# Side-chain changes in a nanobody against Streptomyces immunity protein 50

An arginine, set among tyrosines and acidic residues on a surface of β-strands, marked the site studied on immunity protein 50 of a Streptomyces polymorphic toxin system.

Target sequence: MGESDWTTILSSAGVMTDSYTSPPNLSECRLDYTQIDEREASVTLAFETSALPSNPPADWKGREYNTVEFYLKFTGVKKLRVAGWDFTVRDAEVTLSRCGDEGIRVSLATVGSHFDFMAAQALMPRMRSYLSAQE

Starting nanobody: QVQLQESGGGSVQAGGSLRLSCVASGSVSSIYRIDWYRQAPGKQRELVAGIKLRGRTSYGDFVKGRFTISRDNAKNTVYLQMDSLKPEDTAVYYCAALNLRDLGPDSDYWGHGTQVTVSS

Here is the predicted structure of the unmutated complex.
Amino acid sequence: MGESDWTTILSSAGVMTDSYTSPPNLSECRLDYTQIDEREASVTLAFETSALPSNPPADWKGREYNTVEFYLKFTGVKKLRVAGWDFTVRDAEVTLSRCGDEGIRVSLATVGSHFDFMAAQALMPRMRSYLSAQE
Amino acid sequence: QVQLQESGGGSVQAGGSLRLSCVASGSVSSIYRIDWYRQAPGKQRELVAGIKLRGRTSYGDFVKGRFTISRDNAKNTVYLQMDSLKPEDTAVYYCAALNLRDLGPDSDYWGHGTQVTVSS
Repeated sequence: MGESDWTTILSSAGVMTDSYTSPPNLSECRLDYTQIDEREASVTLAFETSALPSNPPADWKGREYNTVEFYLKFTGVKKLRVAGWDFTVRDAEVTLSRCGDEGIRVSLATVGSHFDFMAAQALMPRMRSYLSAQE
Repeated sequence: QVQLQESGGGSVQAGGSLRLSCVASGSVSSIYRIDWYRQAPGKQRELVAGIKLRGRTSYGDFVKGRFTISRDNAKNTVYLQMDSLKPEDTAVYYCAALNLRDLGPDSDYWGHGTQVTVSS
């Protein structure tokens, strides 16, 4: 029973919860990209993890992969605060919490920086796997 | 909206090389990654290679170092250099763009495809 499980906050997380007995710890994932979209009032976070699922989607079986990429999309975003945020940040303490009927509180924090907001809805619309190549 | 156009496909003997190009136009500022996929008749479409906005690359397991994805930002073009080609690489190759504003599994922008044929 994962009541501290961040996926319980999502409106739709079926692929994630079907694939992982325990979802990846967001604070241990690589935060690969952050997008604020004013037109949609949305924030999208792109994550990569080397934590592989115990029950992967059927189309991943039979092929080798070492990386899972997934996205968290937050909509109805309000009260966006960004302080000291460095665009090279790849690791952050990530906290998602339900605040009653007021929505979802999202916080990304490092030493000396933060990126936080309220959202009406949180989605995990997509998950992929592949072999990550050298840079 | 984003438009993608592939080029560089053709016929080559096994062991040969081809370089595919994918030129992006339109609303390109929202593109997070561009991928190459391939699909042979009767088979499912499979990821060949991908490159992200900041240059991080990824490959399908069957590539085994034979292909290299790269980009030229000045030309809004992504390349797939394919070396040591095998008959098993015969397929239509598609480029696809992932836009972070629309992340549903069917919301990628797709090119029309370019045929690659590798004869033994």

All structures and effects on binding were computed, so they are plausible predictions rather than measurements. Numbering runs sequentially along each chain and follows no antibody scheme. Each design carried one mutation and was compared with the parent, the best design up to that point. Mutations were discarded unless stated otherwise.

## 1. D108Y

Binder D108, in CDR3, formed a salt bridge with target R126. Tyrosine in its place was predicted to impair binding. It hydrogen-bonded to target R128, while binder G104 and S107 gained hydrogen bonds to R126, but these neutral contacts apparently could not replace the charge pair.

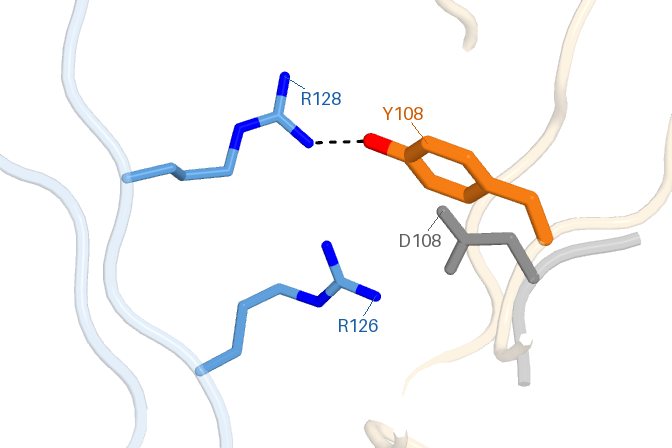
D108Y beside target R126 and R128, with the old side chain gray, the new one orange and target residues blue. In every panel, a dashed line is a polar contact in that particular model; the text follows the consensus of the predictions, so the two can differ.

## 2. D106F

Binder D106, also in CDR3, had no lasting contact with the target. Phenylalanine was predicted to improve binding, and this design became the parent. The ring found no stable partner either, and binder Y32 lost its hydrogen bond to target D32, so the contacts did not explain the gain.

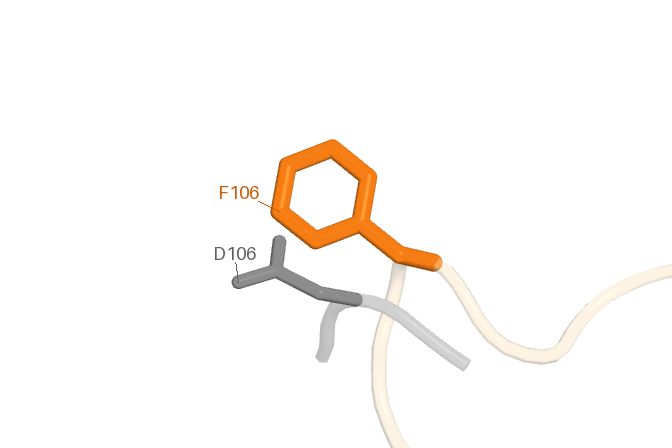
D106F, with no target residue near enough to be drawn.

## 3. K52I

In CDR2, K52 formed salt bridges with target D32, E48 and E69 and a hydrogen bond with Y130. Predicted binding was impaired by isoleucine. It only grazed the three acids, probably leaving a hydrophobic group in surroundings better suited to polar ones.

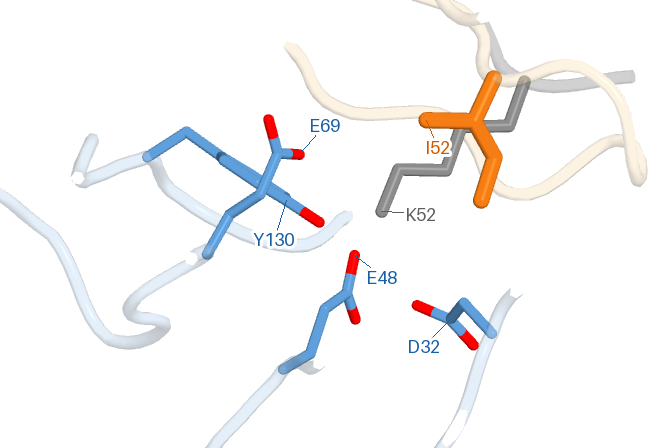
K52I among target D32, E48, E69 and Y130.

## 4. R101I

R101 of CDR3 paired with target D37, rested against E40 and lay near the like-charged R39. Isoleucine here was expected to impair binding. Only the backbone hydrogen bond to target K73 survived, suggesting that attraction to the acids had outweighed repulsion from R39.

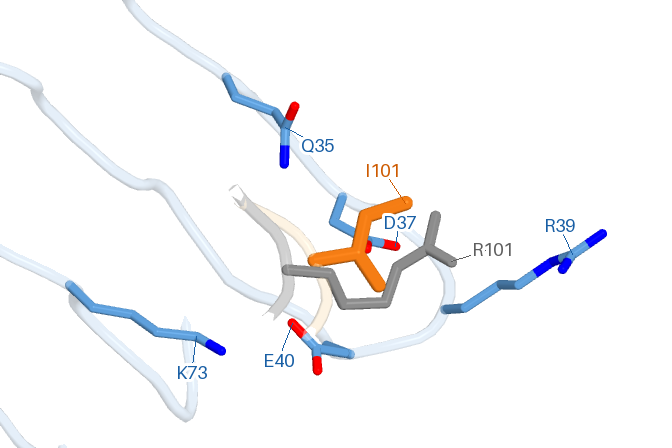
R101I near target D37, R39, E40 and K73.

## 5. Y59L

Y59 of CDR2 shared a backbone hydrogen bond with target L131. The change to leucine was predicted to impair binding. That bond persisted, leaving the cause unclear, although binder D61 and R101 lost contact with target R63 and E40, respectively.

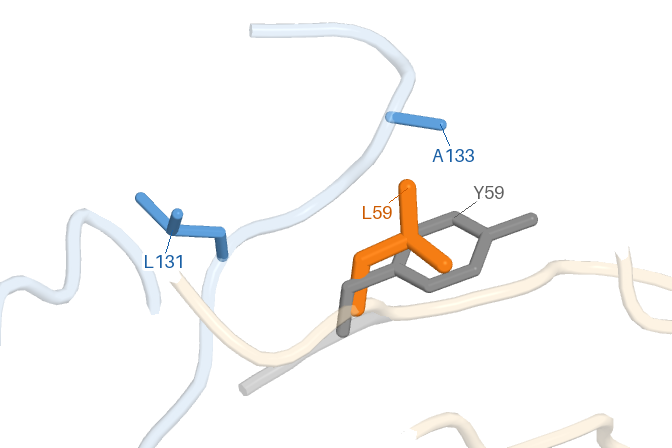
Y59L alongside target L131 and A133.

## 6. Y32L

Y32 of CDR1 nestled against target Y33, A46 and Y71. Leucine greatly impaired modelled binding. It touched both tyrosines but no longer reached A46, and binder R33 lost its salt bridge to target E69. A long, flat ring probably filled this space better.

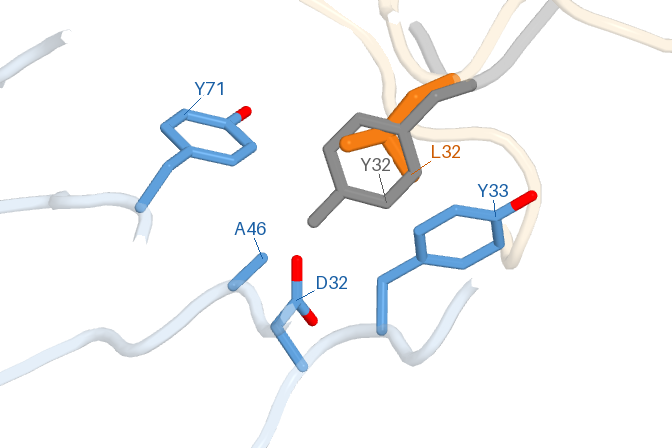
Y32L with target D32, Y33, A46 and Y71.

## 7. D35W

Binder D35, in CDR1, formed a salt bridge with target R128. Tryptophan was predicted to impair binding severely. The indole lay against R128, while binder L47 and L100 lost their packing against target Y130 and Y71, respectively. Both lost charge and added bulk may have contributed.

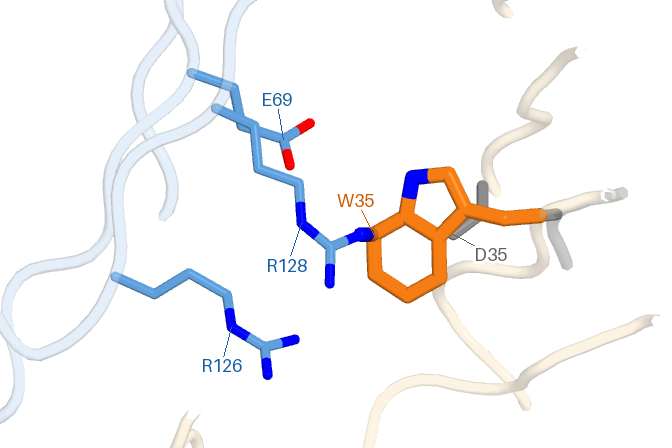
D35W near target E69, R126 and R128.

## 8. R33W

R33 of CDR1 paired with target E69 but also touched the positive R128. Tryptophan left predicted binding essentially unchanged, and the parent was retained. The indole hydrogen-bonded to target E69 and contacted R128 and Y130, so packing and reduced repulsion may have offset the missing salt bridge.

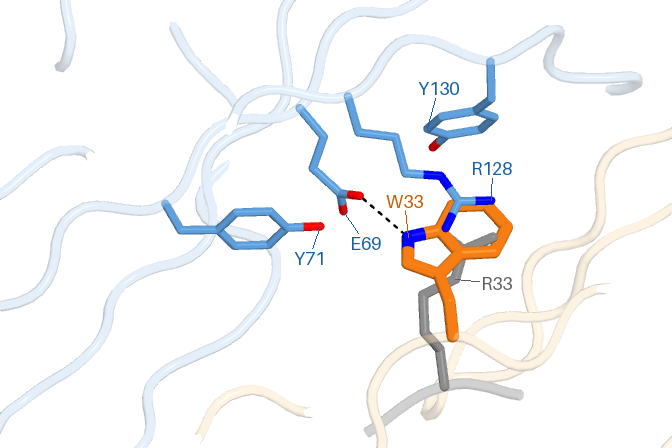
R33W among target E69, Y71, R128 and Y130.

## 9. K52T

Binder K52, still bonded to target D32, E48, E69 and Y130, was changed to threonine. This mutation was predicted to improve binding and joined D106F in the parent. Threonine scarcely reached D32 and E69, but binder Y32 gained hydrogen bonds to both, and binder S30 gained one to target Q35. Unlike isoleucine, a small polar residue may have suited the acids while letting Y32 engage them.

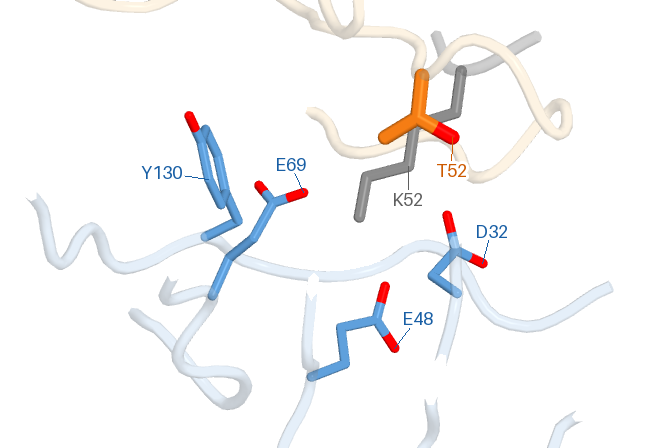
K52T with target D32, E48, E69 and Y130.

## 10. R101Y

In the new parent, binder R101 still paired with target D37 and touched E40. Tyrosine was expected to impair binding sharply. Its ring lay against D37 without a complementary charge, and binder Y32 lost contact with target E69. As with isoleucine, the missing salt bridge was a likely cause.

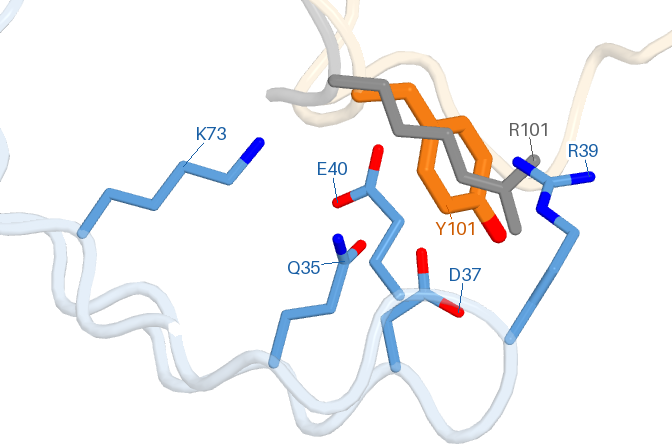
R101Y beside target D37, R39 and E40.

## 11. Y32F

Binder Y32 now hydrogen-bonded to target D32 and E69, besides contacting Y33, A46 and Y71. Removing its hydroxyl was predicted to impair binding. Phenylalanine kept most of the packing but neither hydrogen bond, and nothing changed elsewhere, which pointed to a contribution from the hydroxyl itself.

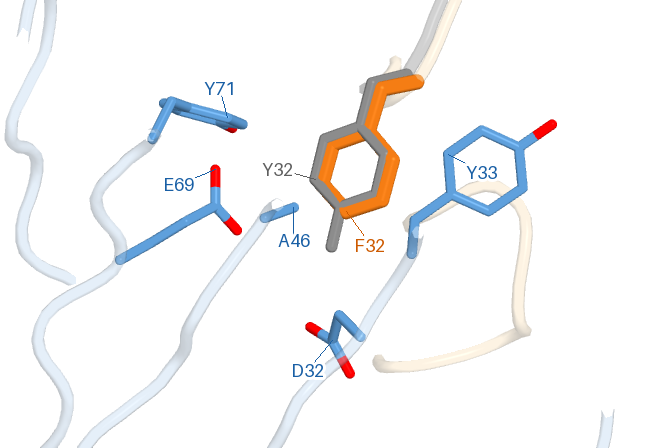
Y32F among target D32, Y33, A46, E69 and Y71.

## 12. Y32R

The same binder tyrosine, with its packing and two hydrogen bonds, was replaced by arginine. A large impairment of binding was predicted. Although arginine formed salt bridges with target D32, E48 and E69, binder R33 lost its own to E69. The adjacent arginines may have competed, and a flexible chain probably substituted poorly for the ring.

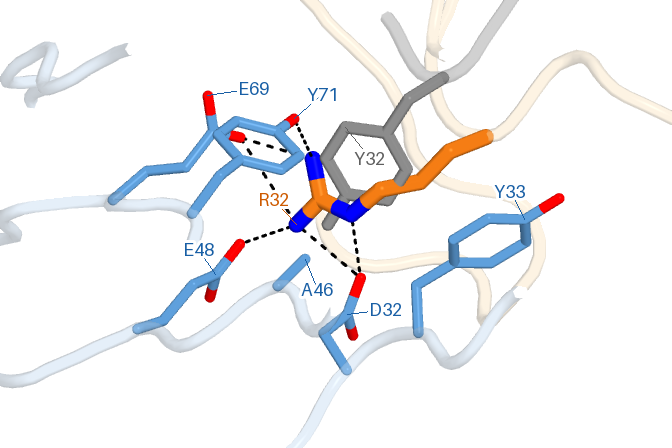
Y32R with target D32, Y33, E48, E69 and Y71.

## 13. G104P

The backbone of G104, in CDR3, hydrogen-bonded to target R126. Proline strongly impaired computed binding. It touched target L123 and P125, but the hydrogen bond disappeared. Proline restricts the backbone and lacks an amide hydrogen, so it may have disrupted a loop shape that glycine allowed.

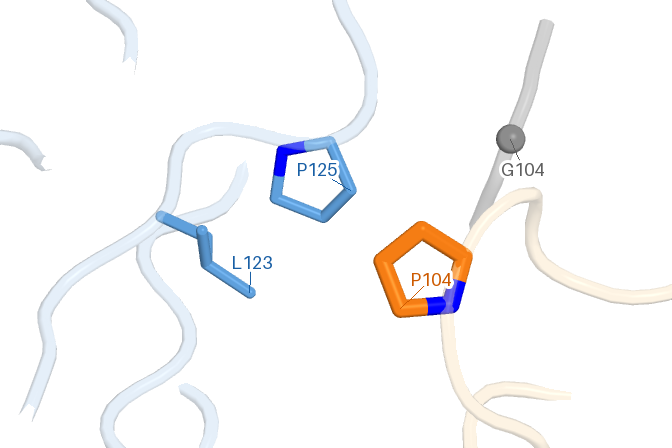
G104P beside target L123 and P125.

## 14. L100W

L100 of CDR3 fitted against target Y33, Q35 and Y71, with a backbone hydrogen bond to K73. Enlarging it to tryptophan was predicted to impair binding greatly. The nanobody could no longer be placed reliably, so overcrowding remained only a possible explanation.

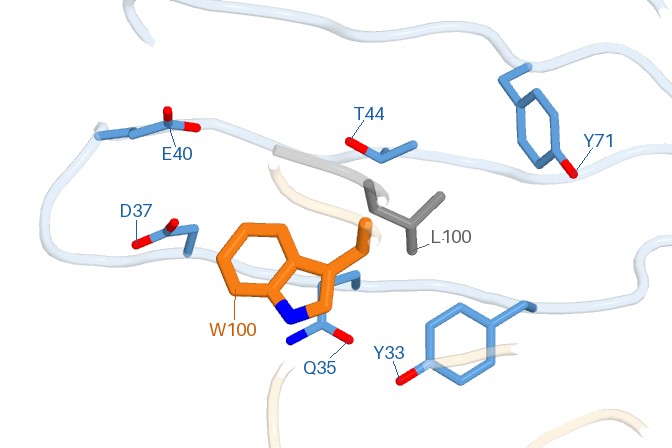
L100W with target Y33, Q35, T44 and Y71.

## 15. D35L

Leucine replaced binder D35, the salt-bridge partner of target R128. Modelled binding was severely impaired, and the complex was too uncertain for contacts to be assigned. Since leucine is much closer to aspartate in size than tryptophan is, the two mutations together suggested that the negative charge mattered.

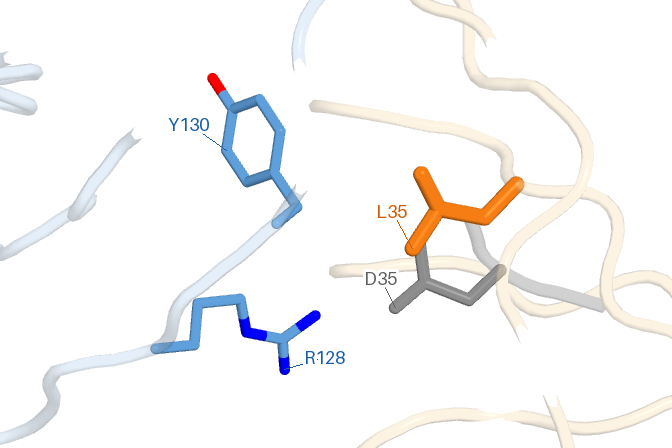
D35L near target R128 and Y130.

## 16. R56F

R56 of CDR2 formed a salt bridge with target E48 and lay against the like-charged R30. Phenylalanine was expected to impair binding substantially. It still touched both residues, implying that packing could not replace the charge pair. Binder Y32 also lost its contacts with target E69.

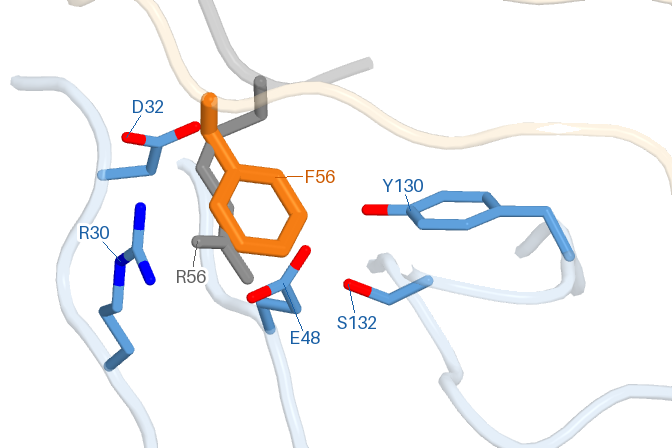
R56F among target R30, D32, E48 and S132.

## 17. R56L

Binder R56, with the same contacts to target E48 and R30, was changed to leucine. This was predicted to impair binding greatly. Leucine touched only target D32, and binder Y32 again lost its hydrogen bond to target E69. Both hydrophobic replacements probably suffered from the loss of the E48 salt bridge.

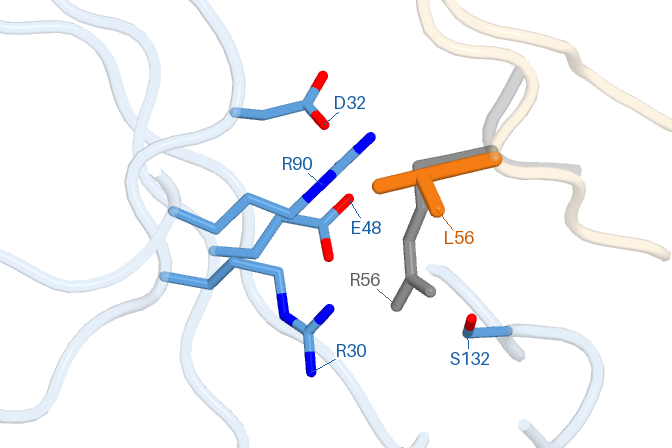
R56L with target R30, D32, E48 and R90.

## The final design and the preferences of the site

The best design was D106F/K52T, which was predicted to bind far better than the starting nanobody and had a confidently modelled interface.

Final sequence: QVQLQESGGGSVQAGGSLRLSCVASGSVSSIYRIDWYRQAPGKQRELVAGITLRGRTSYGDFVKGRFTISRDNAKNTVYLQMDSLKPEDTAVYYCAALNLRDLGPFSDYWGHGTQVTVSS

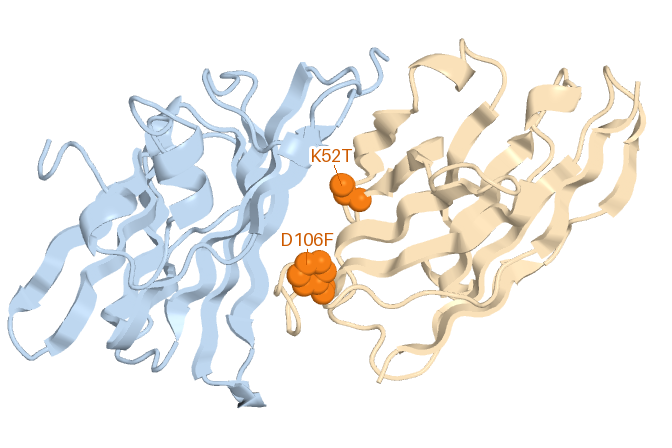
The whole final complex, with the target pale blue, the binder pale orange and the D106F/K52T side chains as orange spheres.

The predictions favored a binder that covers target Y33 and Y71 with closely fitting side chains. Binder position 32 did best as tyrosine, whose ring packed there while its hydroxyl reached target D32 and E69. Leucine suited position 100, and glycine at 104 allowed a backbone bond to target R126.

Around this center, the predictions favored complementary charges: aspartates at binder 35 and 108 facing target R128 and R126, and arginines at binder 56 and 101 facing target E48 and D37. Binder position 52 did best with small, polar threonine, despite the salt bridges that lysine offered, and position 33 accepted arginine or tryptophan. Binder F106 and Y59 were preferred for reasons the contacts left unclear.

The changes to avoid, by these predictions, were hydrophobic or aromatic replacements of those four charged residues, isoleucine at 52, tryptophan at 100, proline at 104, and loss of the ring or hydroxyl at 32.